# Reshaping a minibinder for a Sunxiuqinia leucine-rich repeat protein

The target is a leucine-rich repeat domain-containing protein from Sunxiuqinia.

Target sequence: MLLLLSLSVFSQESNPVELFEGRGITSTPQRIMDLSYQNLQEVPISTNLPGIEVLILDNNQLTELPNWINNLTNLRILSVRNNKLIEVNSLLSHCTKLEQLHLTGNAALTDLPNLSSCRNLMLVDVVGTRIREIPAHIRTMDHLYYFKYNPGEK

Starting minibinder: GLTLDERFDALFLALLEKAPPDMTAQEMLDLVREEFDDPDAVVRVLDRDGEVLAADPNPGIDPEKFPFVRGVERRIHNLVVELEVPEDQ

Predicted structure:
């Protein structure tokens, strides 16, 4: 049962949130916006909806998060896999309900901002980036329990 | 077969089930080796500040032999389990 839940991913109707001990999600989110595979170079301003709990931006051409990301105060899961991010804007730290951050495949990404205000942050995935170790400010966060990365030469 | 992510998930579920809160770092290391049968994996048990409390005698993964490595850190009670696992790409 828990293994099946661990295979859950963000999808439309069957977007079961990973609900199990050790995965950093405790309830099924209700407000999901999936903008994956849209050839986006920037996130449309129409996405600036404070009620969004899950924002999926996977497989686009984004080089940065939107400068209004801090308005998404109910955001729990942010996925920006396989984009062209070179940095993550520190305004993300204002999304204090954030539980999961998926940044897989942003090959030029070297650093994360200070996310200690995201006290619910439990899972960070930076596989396929240039982040080679867990940052000290993230390691000491009380609720972070899962960090995925590619160790190696800095 | 299971993906590496599924193998990590299964490991950490087993650790949460079997490791009491007062388990020592060496006992945790022994449990991880029991539950994650990969001879090429490097396992360390850390405190929350990143100080190594127990570790495999393995000196690390040779980047020339294994250019692609997956790493995870997972907190179990007051300990942090760190694995680095060679990954074929």

Every structure and binding effect here is computed, so each is a plausible guess rather than a measurement.

## The first helix and the loop beyond it

Under L13F and P20D, the binder's predicted affinity for the target goes down. Neither position, 13 in its first helix or 20 in the following loop, holds a steady contact before or after, so contacts don't explain the loss. The starting design remains the running best.

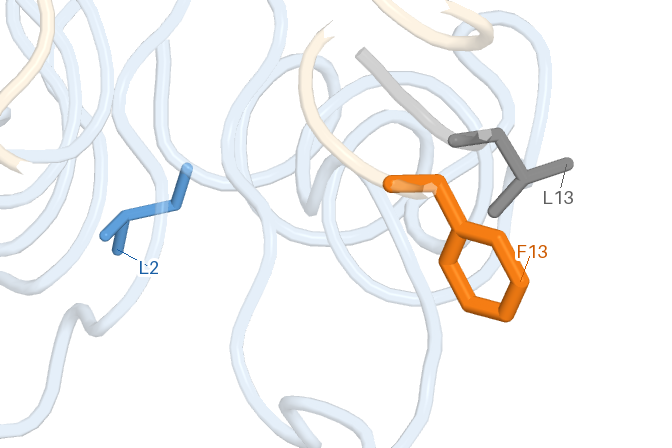
Binder substitution L13F near target L2, with the old side chain in gray, the new one in orange and the target in blue. The close-ups each come from a single predicted structure, whose polar contacts are dashed; some don't hold up in repeat predictions, and the text doesn't count them.

When F8L is introduced into the running best, modelled binding is weakened. The binder's F8 only grazes target Y146, yet with leucine there the binder cannot be placed reliably. The larger ring may help support the helix, and F8 stays.

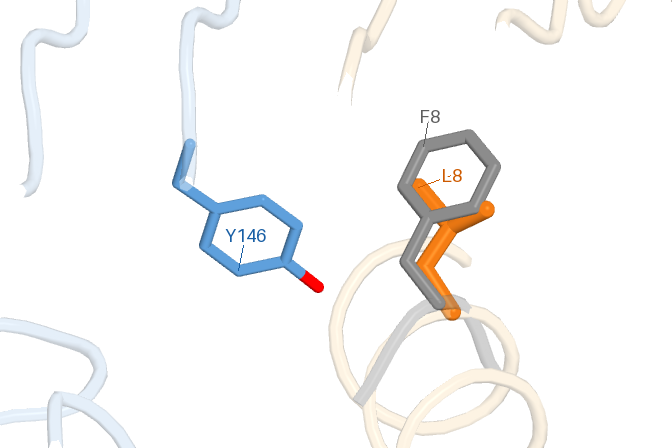
Binder substitution F8L beside target Y146.

## The third strand and its surroundings

V72L and R75E together are expected to weaken binding greatly. In the binder's third strand, V72 rests against target Y146 and K148, while R75 pairs its backbone with target Y145 and hydrogen-bonds to the backbone of D142. The variant's placement is uncertain. A glutamate near the acidic D142 could be repelled, but V72L may share the blame, and both are dropped.

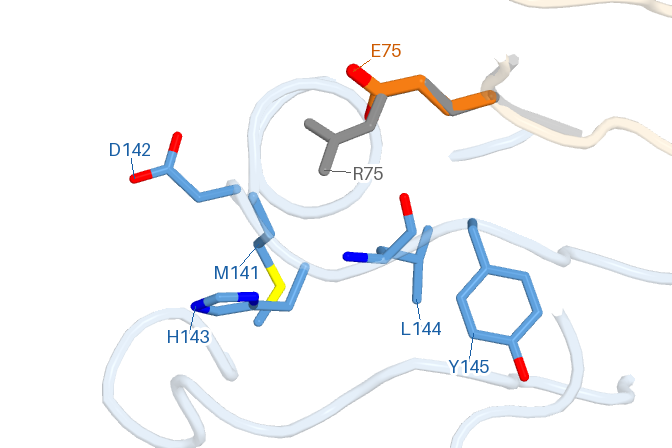
Binder substitution R75E, overlaid on the earlier pose, with target residues M141 through Y145.

For G50E with V69F, the prediction is much weaker binding than the running best. The binder's loop residue G50 brushes target R139, and its V69 makes a backbone hydrogen bond to target N150 while leaning on P151. No dependable complex emerges for the variant, which is set aside. Losing a flexible glycine or crowding the proline with a ring could each be responsible.

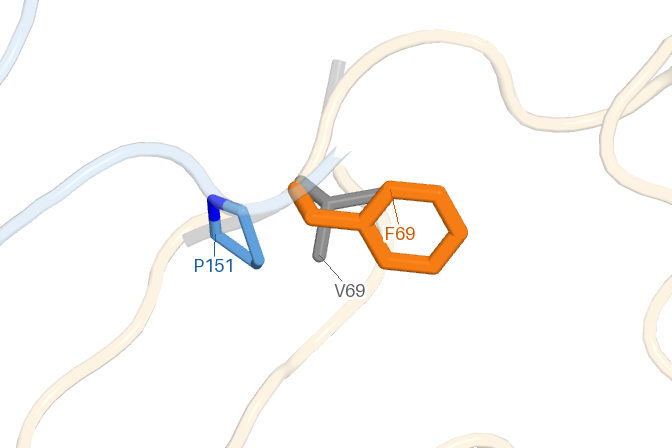
Binder substitution V69F, overlaid on the earlier pose, next to target P151.

## Where helix and strand meet the target

Should the binder carry L13F alone, its predicted affinity holds about steady. Leucine has no lasting contact, and phenylalanine only skims target R23, so L13 stays. This suggests that the earlier loss with L13F and P20D involves P20D, perhaps because proline stiffens that loop.

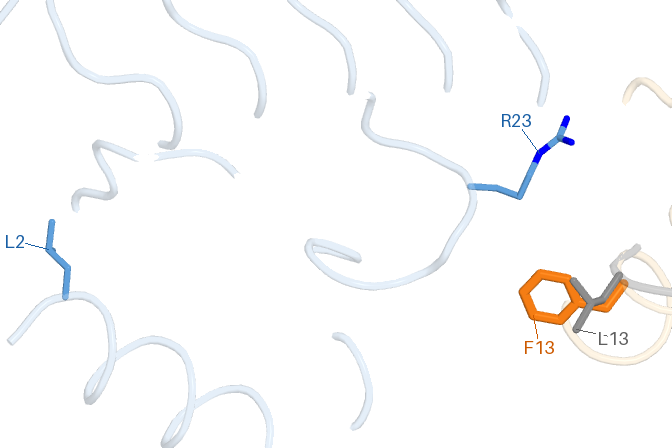
Binder substitution L13F with target L2 and R23.

Grafting F8I and R75E onto the running best greatly loosens its modelled grip. Where the binder had F8 grazing target Y146 and R75 lying along target Y145, there is now no trustworthy arrangement to inspect. The pair is discarded. Both variants containing R75E fare very badly, which fits charge repulsion, although neither isolates it.

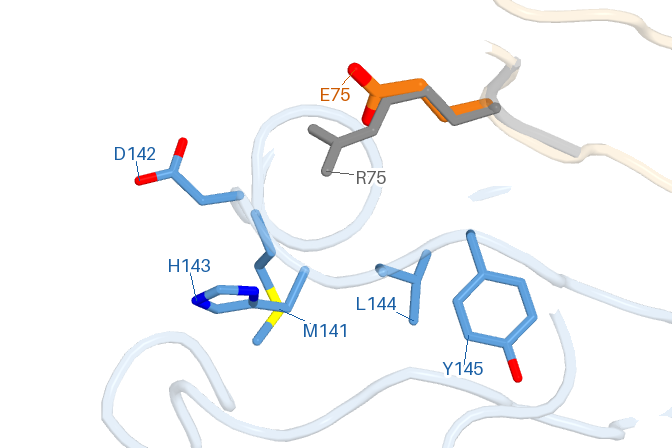
Binder substitution R75E, superimposed on the earlier pose, beside target M141, D142, H143, L144 and Y145.

Under L13D, L16Y and R74F, computed affinity goes up. The binder's position 13, previously idle, now forms a salt bridge with target R23. Its Y16 lies against target R23 and I25, where leucine met E21, and its F74 keeps arginine's contact with target Y146 while giving up Y145.

Nearby, binder F12 shifts from target Y146 to F20 and Y145, binder D9 gains a backbone hydrogen bond with Y146, and binder R48 loses its salt bridge to target D142. The new charge pair and the added aromatic surface are both plausible contributors, but their effects can't be separated. All three substitutions enter the running best.

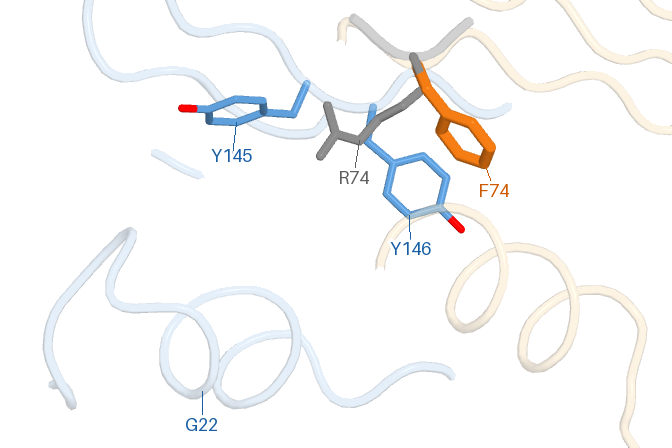
Binder substitution R74F with target G22, Y145 and Y146.

When G71W, V72I and F74L are introduced, predicted binding is sharply weakened. In the running best, G71 pairs backbone to backbone with target Y149, and V72 and F74 both touch target Y146. The variant has no reliable docking and is dropped. Tryptophan may not fit where glycine lets the strands approach closely, though the changes around Y146 could also matter.

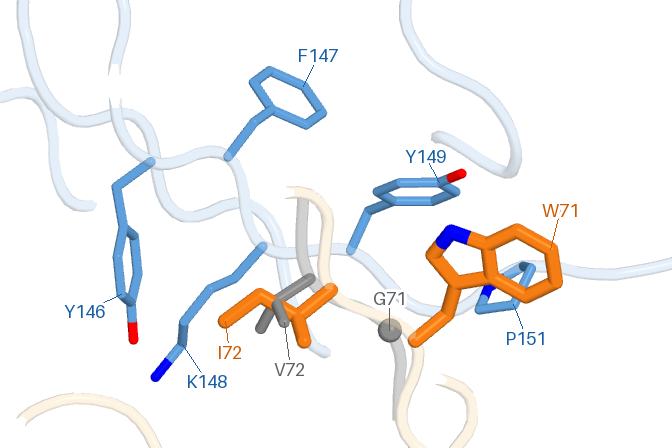
Binder substitutions G71W and V72I along target Y146, F147, K148, Y149 and P151.

## The helix face opposite target L19 to I25

F8Y with D13Y is expected to weaken binding. The binder's position 8 still only brushes target Y146. Its Y13 contacts target L19 and R23 and hydrogen-bonds to the L19 backbone, but the salt bridge is gone. Binder Y16 also loses R23, and binder D5 sits near the like-charged target D125. These costs may outweigh the new contacts, and neither substitution is kept.

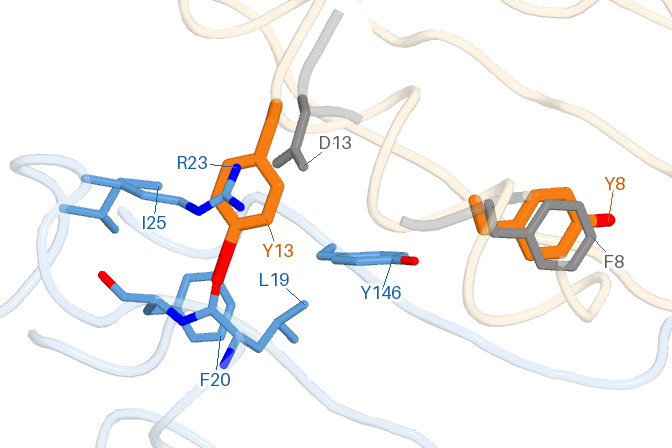
Binder substitutions D13Y and F8Y with target L19, F20, R23, I25 and Y146.

For F12L with D13F, the prediction is improved binding. The binder's F13 gives up the salt bridge and settles among target L19, F20, R23 and I25, a largely nonpolar patch that should suit a phenyl ring. Its L12 keeps target F20 and trades Y145 for Y146. Elsewhere in the binder, D9 presses against Y146, R48 regains its bridge to target D142, and Y16 loses R23.

This variant becomes the running best. Phenylalanine at 13 makes little difference in the starting design, so its fuller packing here may depend on the other substitutions now present.

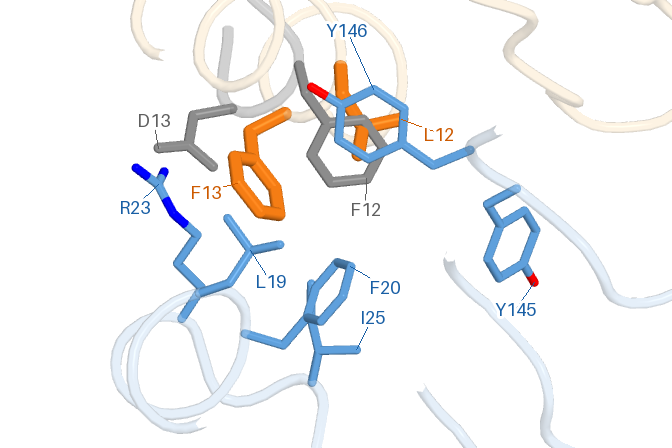
Binder substitutions D13F and F12L with target L19, F20, R23, I25, Y145 and Y146.

## Binder positions 13 and 70

Should the binder carry F13D and R70L, its modelled affinity falls steeply. The pair removes the ring from the nonpolar patch and replaces the arginine resting on target V127, leaving the binder's position unresolved. Aspartate at 13 is tolerated in an earlier running best, so R70L or the changed setting may account for much of the fall. Neither is retained.

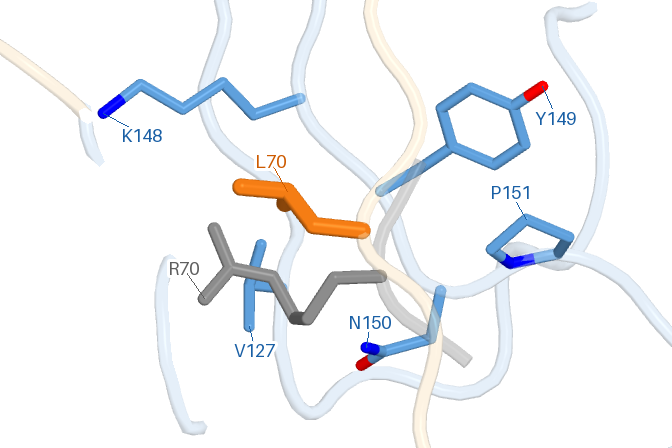
Binder substitution R70L with target V127 and K148 through P151.

Grafting F13K and R70W onto the running best loosens its predicted grip drastically. The same contacts are at stake, and again no credible complex results. Lysine would bring a positive charge toward target R23, and tryptophan may be too bulky beside target V127, but both explanations are inferences. The binder keeps F13 and R70.

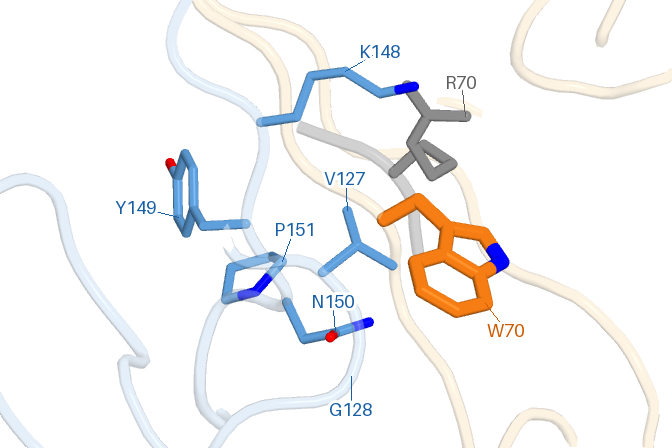
Binder substitution R70W with target V127, G128 and K148 through P151.

## Around target Y146 and at the periphery

Under F8I, V72M and F74Y, computed affinity goes far down. The binder's I8 engages target Y146 more fully than F8 does, and its Y74 preserves the contact with that ring. However, binder M72 only skims target F147, K148 and Y149, where valine sits firmly against Y146 and K148, and binder D9 stops packing against Y146. A compact, strand-favoring valine may fit best here, though the variant doesn't isolate it. All three are dropped.

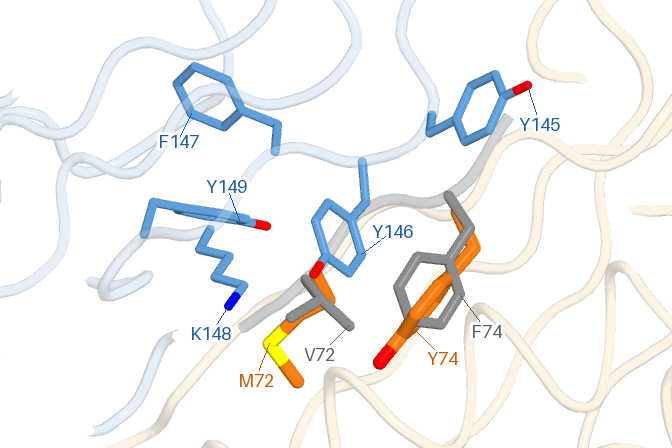
Binder substitutions V72M and F74Y along target Y145 through Y149.

When L12F is introduced into the running best, predicted binding is improved. The restored phenylalanine keeps leucine's contacts with target F20 and Y146 and also reaches L144. Binder Y16 now meets L144 too, and binder E73 gains packing and a hydrogen bond with target Y145. The larger ring probably fills this space better, and it is carried forward.

The result differs from the L13D, L16Y and R74F variant only in having phenylalanine at 13. That comparison credits D13F with a gain, apparently achieved earlier in spite of F12L.

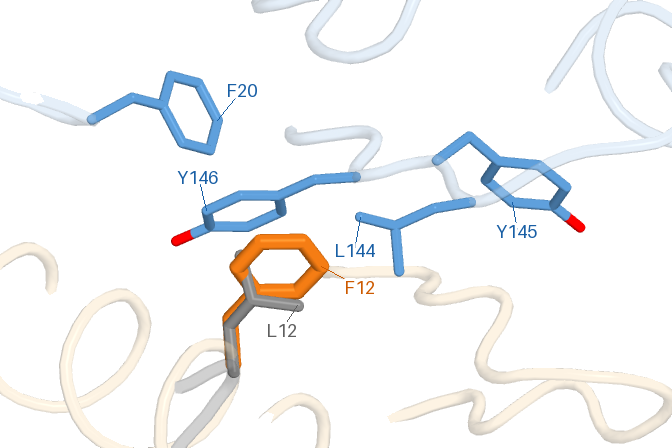
Binder substitution L12F with target F20, L144, Y145 and Y146.

V52I is expected to leave binding essentially as is. This binder loop position has no steady contact with the target as either residue, so the extra carbon presumably has little to act on. V52 stays.

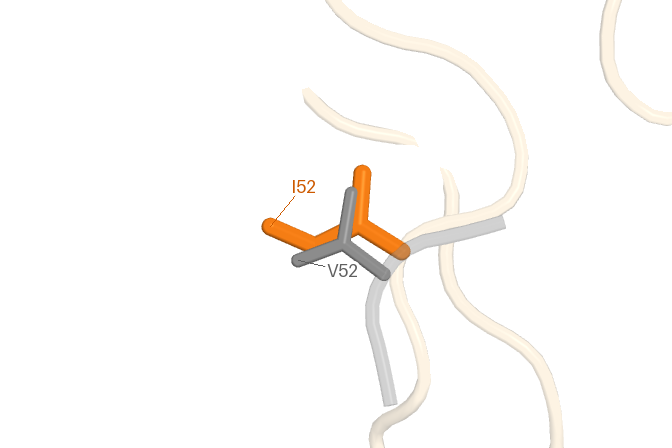
Binder substitution V52I, with no target residue close enough to draw.

## What this target wants

The best design overall is the one produced by restoring F12. It differs from the start by L13F, L16Y and R74F, has a confidently modelled interface, and is predicted to bind far better.

Final minibinder: GLTLDERFDALFFALYEKAPPDMTAQEMLDLVREEFDDPDAVVRVLDRDGEVLAADPNPGIDPEKFPFVRGVEFRIHNLVVELEVPEDQ

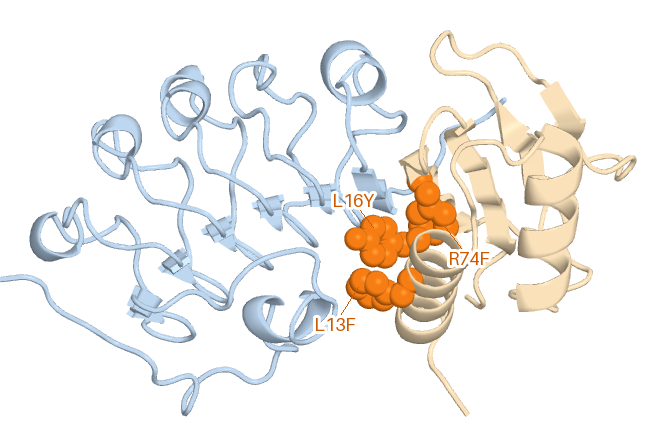
The whole final complex, with the target in pale blue, the binder in pale orange and the side chains that differ from the start as orange spheres.

The predictions favor a binder strand, positions 69 to 75, that hydrogen-bonds through its backbone along target Y145 to N150. They favor keeping compact residues at binder V69, G71 and V72, and arginine at 70 against target V127. The binder's F74 supplies a ring against target Y146. Complementary charges surround this strand: binder E73 with target R139, binder R48 and R75 with target D142, binder D9 with target K148, and binder E84 with target K154.

On the binder's helix, they favor aromatic side chains: F12 against target F20, L144 and Y146, F13 in the patch of target L19, F20, R23 and I25, and Y16 over target I25 and L144. The evidence is most direct for F12 and F13, with Y16 and F74 already in place.

They disfavor shrinking binder F8 to leucine, despite its light contact, and probably replacing P20 with aspartate. Glutamate at binder 75, larger residues at 69, 71 or 72, and hydrophobic replacements at 70 also look best avoided, although each appears only alongside other substitutions.